A binder at this site has to solve two chemical problems together: covering exposed hydrophobic side chains and accommodating the acidic ones beside them. The target is a PemK/MazF family toxin from a type II toxin-antitoxin system of Actinomycetes, and the binder is a 64-residue helical miniprotein. All structures and effects on binding here are inferred by computation, not observed.

Target: MSSSFPKVVRRGRLYFVSDEKIIFVSNGKRTWHDTRRPVLVVSRDKVNSDESNEAIFVCPLSSGGNSSSFDVKIAAYEGGLRKKSWVRVDHCQRLLKSDLQDCLSQDGITPAAMEEVLANLAEIFLTP

Starting binder: NYSQEEIFNAVFNLYKELYDKGELSDAEKEDFETFKKNGMLPRDPEMRKRQKKIIKKALRKLEQ

This is the structural model for those sequences.
Amino acid sequence: MSSSFPKVVRRGRLYFVSDEKIIFVSNGKRTWHDTRRPVLVVSRDKVNSDESNEAIFVCPLSSGGNSSSFDVKIAAYEGGLRKKSWVRVDHCQRLLKSDLQDCLSQDGITPAAMEEVLANLAEIFLTP
Amino acid sequence: NYSQEEIFNAVFNLYKELYDKGELSDAEKEDFETFKKNGMLPRDPEMRKRQKKIIKKALRKLEQ
């Protein structure tokens, strides 16, 4: 039997992904595909723990400043970040669990920040 | 994650519940009238805070 620890995908945790896995509506070229970007898992843990399902939902983070009213600011060191960053809630997208690399911190972002992210996601669906 | 329909229903039903109990402010009643008429809440930066309060409560209930 393999001796590796089970991979744990949890809502509220940040993970690195290859930057090329993330799509931005920036009308530009793909970003650098040899860099990594933090993403926040926003799918429910029922989905995340389902071994028959490889798909999850994530929101990418960027440290380049606020760019949308849907952004949620995350403080430096929160969730394992090294600098303050913004969750780009309007770029929430599907990834595969296998796309996730290192977990930044098992604690993840604060519950208050996560609630704000989920509320902004809902707002995107409920307003024009 | 929840479908768009599940999110819509959770939020709409909470607005209706609060309306029926007399617990919506006048501004929130106007938001609910728009929601009923158009199927969407109004988009206005000044209104986001009050709408988000109700959205958060609806999401908490949906999570149960």
């Amino acid at each position: 039997m393999s001796s590796s620890f089970p991979k744990v995908v949890r809502r509220g945790r940040l993970y690195f992904v290859s930057d090329e896995k993330i799509i931005f509506v920036s009308n530009g070229k793909r970003t650098w595909h040899d860099t990594r970007r933090p993403v926040l898992v926003v799918s429910r843990d029922k989905v995340n723990s389902d071994e028959s399902n490889e798909a999850i939902f994530v929101c990418p983070l960027s440290s380049g400043g606020n760019s949308s009213s849907f952004d949620v600011k995350i403080a430096a060191y929160e969730g394992g970040l090294r600098k303050k960053s913004w969750v780009r809630v309007d770029h929430c997208q599907r990834l595969l669990k296998s796309d996730l690399q290192d977990c930044l911190s098992q604690d993840g972002i604060t519950p208050a920040a996560m609630e704000e992210v989920l509320a902004n996601l809902a707002e995107i669906f409920l307003t024009p | 994650n929840y479908s768009q329909e599940e999110i819509f229903n959770a939020v709409f039903n909470l607005y209706k519940e609060l309306y029926d109990k007399g617990e919506l402010s006048d501004a929130e009643k106007e938001d609910f009238e728009t929601f009923k008429k158009n199927g969407m809440l109004p988009r206005d930066p000044e209104m986001r805070k009050r709408q988000k309060k109700i959205i958060k409560k609806a999401l908490r209930k949906l999570e149960q």

The site centers on the target's last helix, from E115 to L126, with the T127–P128 tail and nearby loops. Each trial changes binder residues in the current lead, initially the starting design.

Problem. Q4, in helix 1, rests on target F125, while loop residue R43 hydrogen-bonds to the target's T127 and P128 backbone. What do Q4F and R43K do?

Solution. The pair is computed to be unfavorable and is dropped. F4 still meets F125, but K43 loses T127, perhaps because lysine offers fewer hydrogen-bonding directions than arginine. Either change could be responsible.

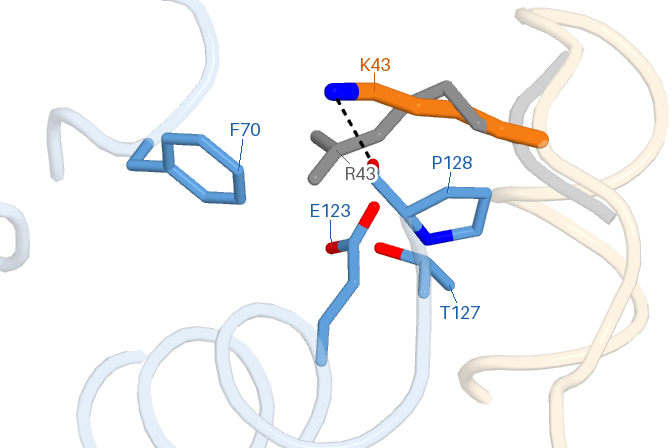
R43K beside target T127 and P128, with the old side chain gray, the new one orange and target residues blue. The close-ups each come from a single predicted structure, whose polar contacts are dashed; the text goes by what most predictions agree on, which may be fewer bonds.

Problem. Loop residue M40 lies across target L126, T127 and P128. How does M40V fare together with R43K?

Solution. This combination is computed to be strongly favorable and becomes the current lead. V40 touches target L126 and takes over L41's backbone hydrogen bond to it, while K43 has no steady partner. Since R43K also appeared in the previous trial, a loop reseated by valine is the likelier explanation.

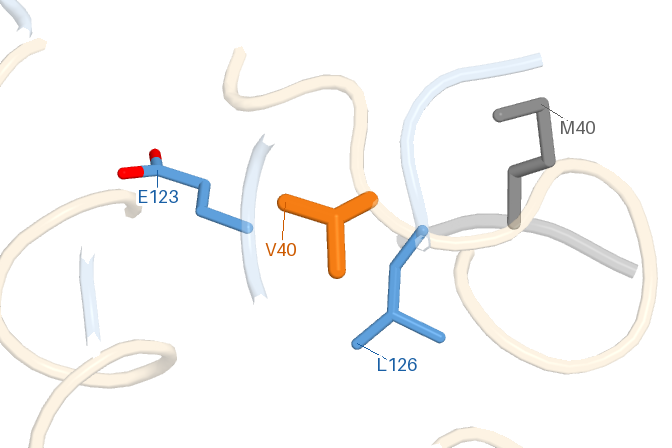
M40V near target E123 and L126.

Problem. Loop residue L41 touches target P128. R48, in helix 3, forms a salt bridge with target E123 and a hydrogen bond to the S69 backbone. What follows from L41P and R48W?

Solution. The result is computed to be strongly unfavorable, with no reliable binding arrangement, so the current lead stays. Proline lacks a backbone NH and tryptophan lacks a charge; either loss might matter.

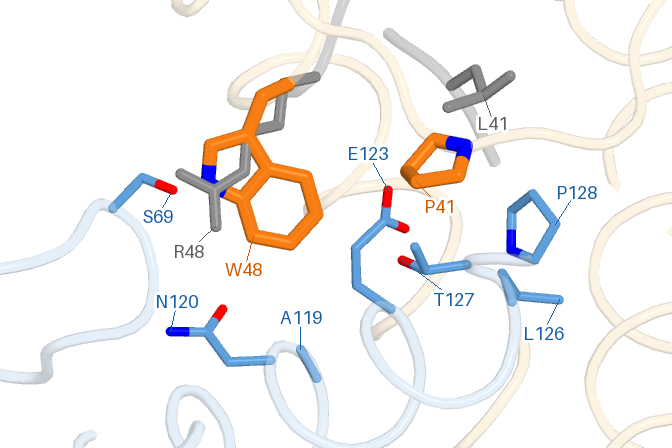
R48W and L41P with target S69, E123, L126 and P128.

Problem. Y2, near the binder's N-terminus, lies against target R44, and F35 in helix 2 meets target L126. What about Y2Q with F35M?

Solution. Both are discarded, as the pair is computed to be strongly unfavorable. The model cannot place the binder with confidence, possibly because both aromatic surfaces are gone.

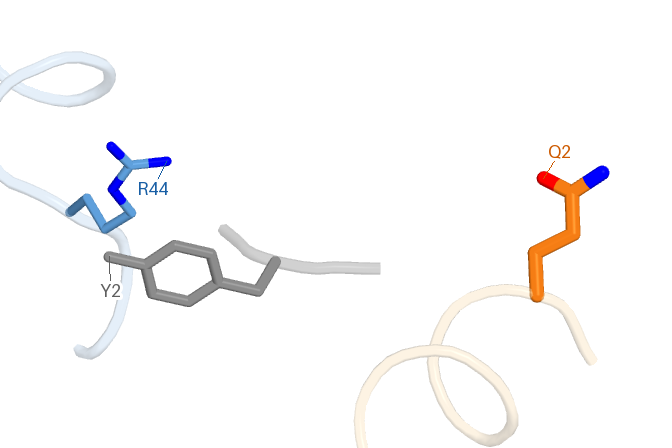
Y2Q beside target R44.

Problem. I7, in helix 1, touches target A122, F125 and L126, and L41 touches P128. K56, in helix 3, pairs with target E116. How do I7V, L41P and K56Y perform?

Solution. Together they are computed to be strongly unfavorable and are not kept. V7 reaches only target L126, P41 meets F70, and Y56 lies on E115 and L118 without a salt bridge. V40's backbone hydrogen bond also disappears, so several losses may contribute.

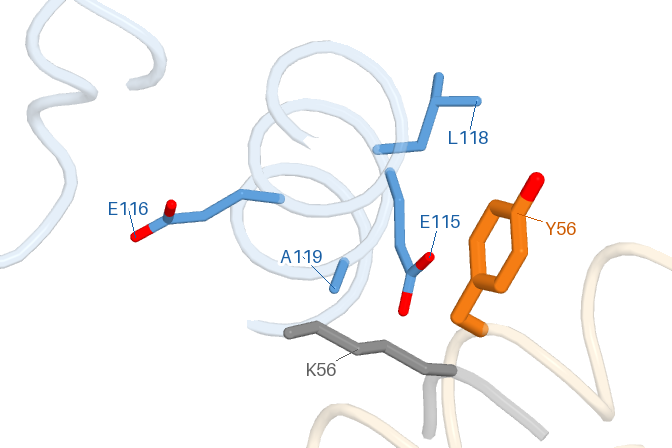
K56Y among target E115, E116, L118 and A119.

Problem. Neither K43 in the loop nor Q51 in helix 3 holds steadily to the target. What happens with K43R and Q51Y?

Solution. The pair, computed to be favorable, enters the current lead. R43 regains its hydrogen bonds to the target's tail and touches F70, while Y51 lies against target E123 and hydrogen-bonds to it. Both plausibly help by reaching polar partners. The backbone bond to target L126 returns from V40 to L41.

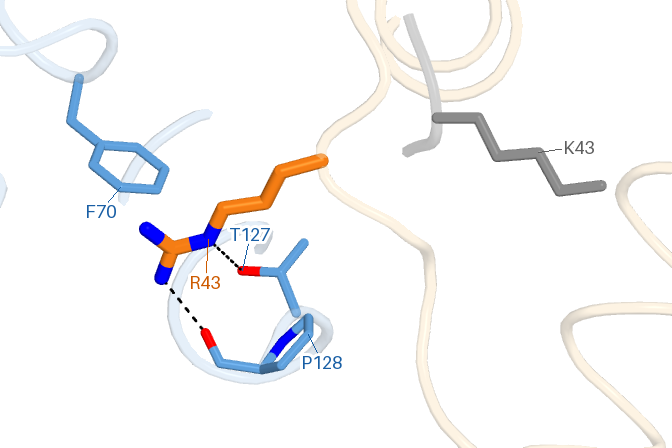
K43R with target F70, T127 and P128.

Problem. In helix 1, Q4 meets target F125, F8 meets target L126, and L14 has no steady target contact. What is the effect of Q4E, F8H and L14E?

Solution. The set is computed to be about neutral, leaving the current lead in place. E4 and H8 keep the same partners and E14 stays clear of the target, suggesting that these positions can accept polar side chains.

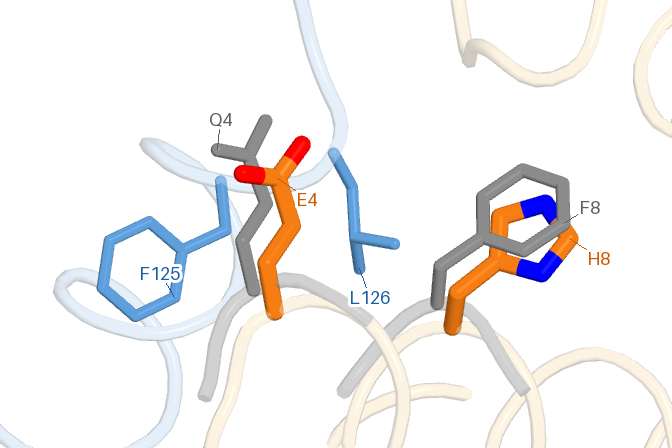
Q4E and F8H beside target F125 and L126.

Problem. Q4 sits on target F125, and R48 bridges target S69 and E123. How does the design respond to Q4N and R48M?

Solution. The variant is computed to be strongly unfavorable and is set aside. No dependable complex emerges. Methionine is long but cannot form arginine's salt bridge, a plausible cause, although the shorter N4 may contribute.

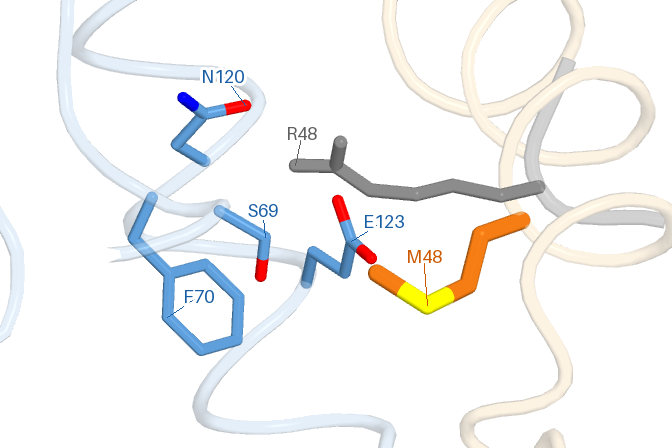
R48M near target S69, F70, N120 and E123.

Problem. Along helix 1, Q4 contacts target F125 and V11 contacts target L126. What comes of Q4M and V11F?

Solution. These changes are computed to be strongly unfavorable, and neither is retained. M4 moves to target L121 and A122, F11 stays on L126, and the binder's N1 and Y2 lose their earlier partners. The added bulk may displace helix 1.

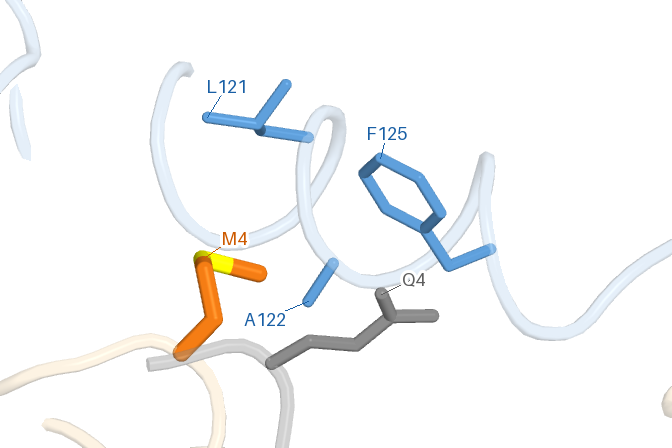
Q4M with target L121, A122 and F125.

Problem. L41 hydrogen-bonds to the target's L126 backbone, R43 holds the tail, and L59 in helix 3 covers target L118, A119 and A122. What do L41Y, R43N and L59I bring?

Solution. The current lead remains, for the trio is computed to be strongly unfavorable. Y41 loses the backbone bond and only grazes target P128, N43 has no steady contact, and I59 leaves A119. The loosened hold on the tail is one likely cause.

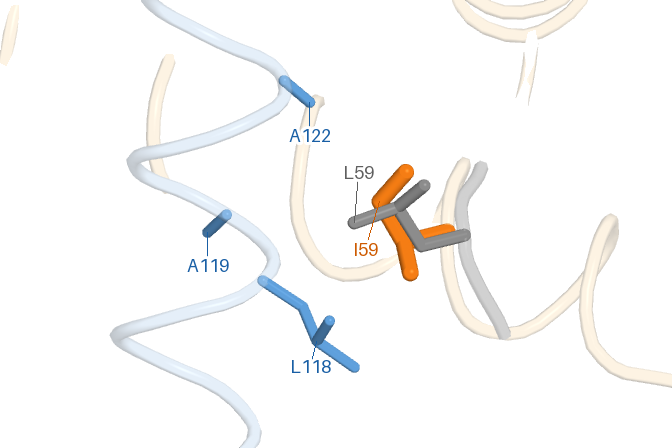
L59I against target L118, A119 and A122.

Problem. Q4, F8 and V40 touch target F125, L126 and P128, respectively. How do Q4E and F8H fare alongside V40K?

Solution. This set is computed to be favorable, and all three join the current lead. E4 and H8 keep their partners. K40 stretches along target L126, T127 and P128 and hydrogen-bonds to the F125 backbone. Because Q4E and F8H were neutral with L14E, lysine probably supplies the gain, its amine suiting the exposed carbonyls at a helix end.

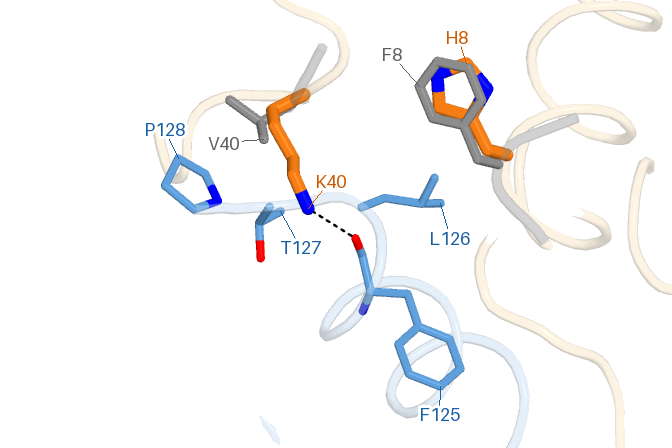
V40K and F8H with target F125, L126, T127 and P128.

Problem. E4 rests on target F125, and R48 engages target S69 and E123. Where do E4K and R48H lead?

Solution. Computed to be strongly unfavorable, they are left behind. K4 still touches F125 and H48 hydrogen-bonds to both S69 and E123, but the salt bridge is gone, as is R43's bond to target T127. A mostly uncharged histidine may be a poor substitute beside this glutamate.

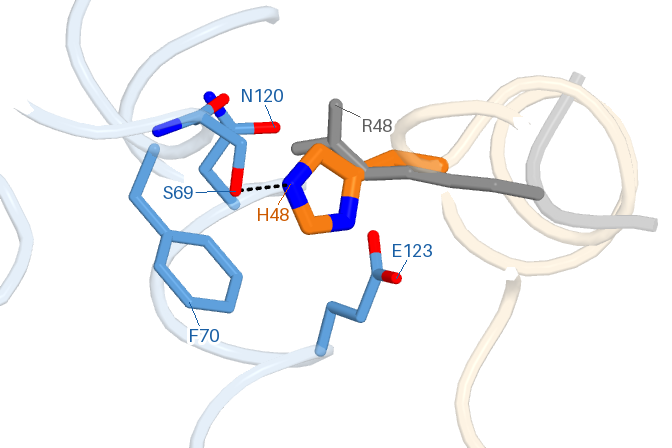
R48H near target S69, F70 and E123.

Problem. K40 bonds to the target's F125 backbone, and I55 in helix 3 sits against target A119, E123 and L126. What results from K40E and I55M?

Solution. The outcome is computed to be strongly unfavorable, without a trustworthy placement, and the current lead stands. Glutamate cannot donate lysine's hydrogen bond and may be repelled by the target's C-terminus; flexible methionine may also fit less snugly.

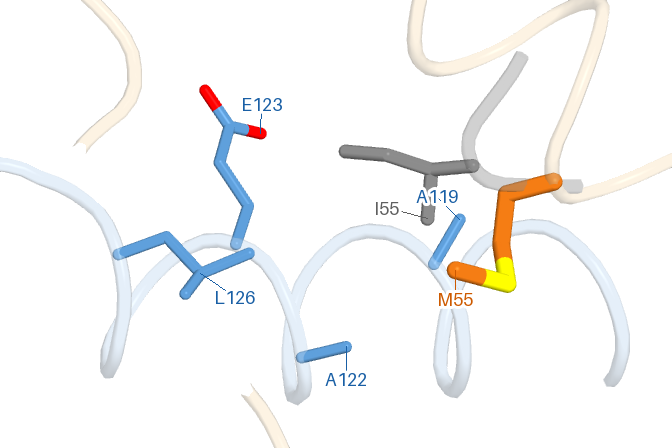
I55M with target A119, A122, E123 and L126.

Problem. N1, at the binder's tip, touches target S43 and F57, while I7 and I55 both meet target L126. What do N1Y, I7M and I55H do?

Solution. The three are computed to be strongly unfavorable and are rejected. The binder's position becomes uncertain, so contacts cannot explain the result, though replacing both isoleucines could disturb the hydrophobic center.

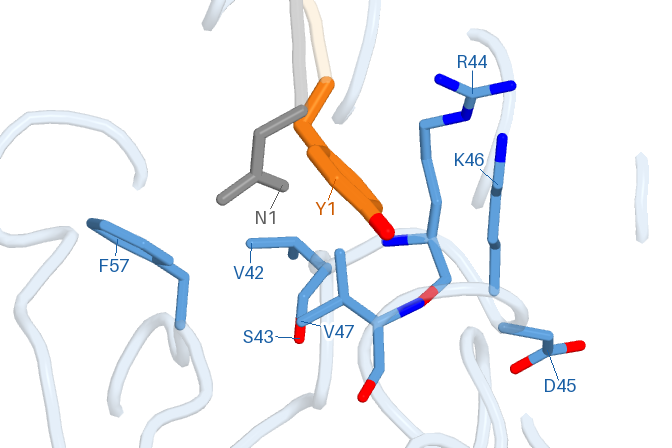
N1Y near target S43, R44 and F57.

Problem. R48 and Y51 both engage target E123, through a salt bridge and a hydrogen bond. How do R48E and Y51T compare?

Solution. This pair is computed to be strongly unfavorable and goes no further. E48 puts a negative charge next to E123, and T51 makes no steady contact. Repulsion probably compounds the loss of both partners for that carboxylate.

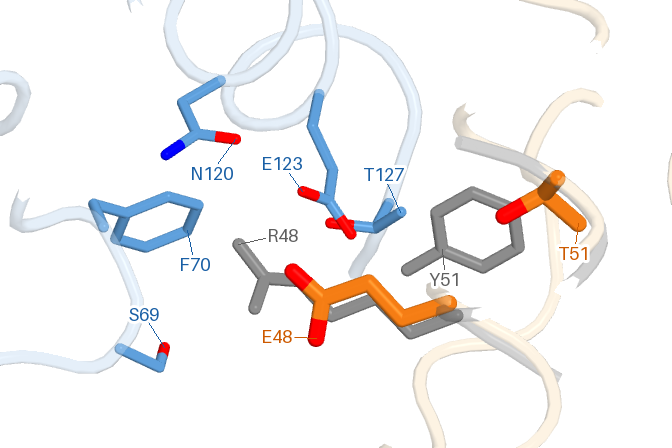
R48E and Y51T near target S69, N120 and E123.

Problem. K40 runs along the target's tail, and E63, at the end of helix 3, pairs with target R11. What follows K40I and E63K?

Solution. Again the current lead holds, with the variant computed to be strongly unfavorable. I40 touches only target P128, and R43 loses its hydrogen bonds to the tail. K63 merely brushes target R11 and L118. Polar anchoring appears to suffer at both ends of the site.

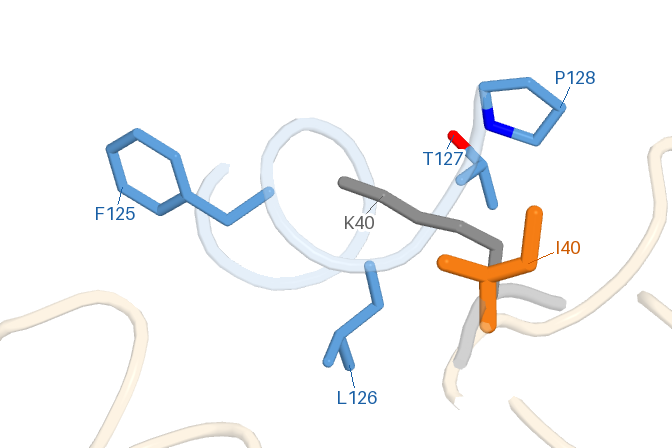
K40I beside target F125, L126, T127 and P128.

Problem. I7 and I55 flank target L126, and K56 pairs with target E116. What is the effect of I7D, I55W and K56Q?

Solution. The combination is computed to be strongly unfavorable and is abandoned. No convincing complex is modelled. Burying aspartate, crowding in tryptophan and removing a salt bridge could each be costly.

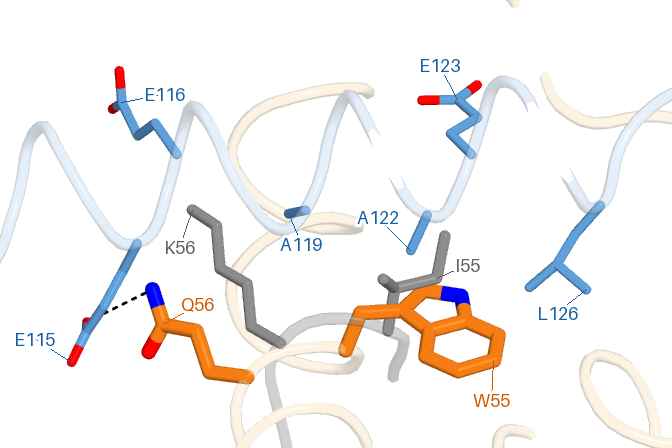
I55W and K56Q with target E116, A119, E123 and L126.

Problem. Y51 hydrogen-bonds to target E123, and L59 spans target L118, A119 and A122. How do Y51F and L59V fare?

Solution. They are computed to be strongly unfavorable, so the current lead is unchanged. F51, lacking the hydroxyl, leaves E123 for target L126, and the shorter V59 reaches only L118. R43 also releases target T127. Both polar contact and hydrophobic coverage seem to suffer.

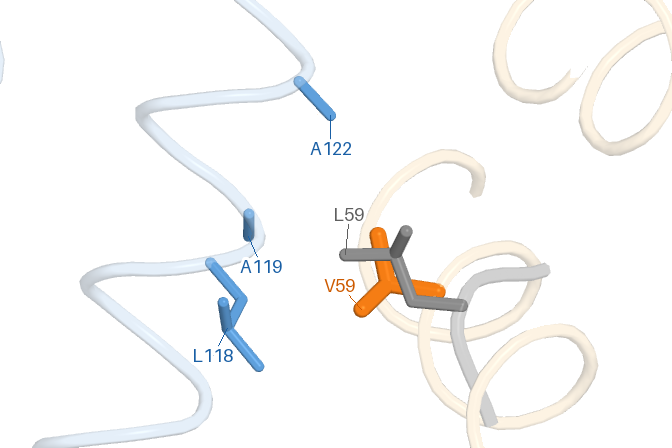
L59V beside target L118, A119 and A122.

The best design overall comes from trial 11 and is computed to be strongly favorable relative to the start, with a confidently modelled interface. Its net changes are Q4E, F8H, M40K and Q51Y.

Final binder: NYSEEEIHNAVFNLYKELYDKGELSDAEKEDFETFKKNGKLPRDPEMRKRYKKIIKKALRKLEQ

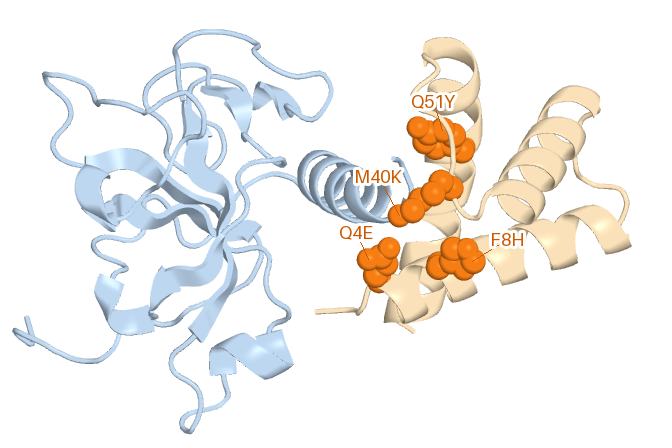
The final complex, with the target pale blue, the binder pale orange and side chains that differ from the start as orange spheres.

The predictions favor a hydrophobic center ringed by matched polar groups, although changes came in sets, so individual roles are inferred. Binder I7, I55 and L59 supply aliphatic cover for target L118, A119, A122 and L126, with F35 alongside. Target E123 is best served by arginine at binder position 48 and tyrosine at 51. The target's helix end and tail suit long, basic hydrogen-bond donors, K40 and R43, plus the backbone bond from L41. Binder K52, K56 and R60 complement target E115 and E116, while E63 pairs with target R11. Positions 4 and 8 accept glutamate and histidine.

The predictions argue against replacing R48, removing the Y51 hydroxyl, putting proline at 41, placing acids at 7 or 40, reversing the charge at 63, or reshaping the side chains at 7, 11, 55 and 59.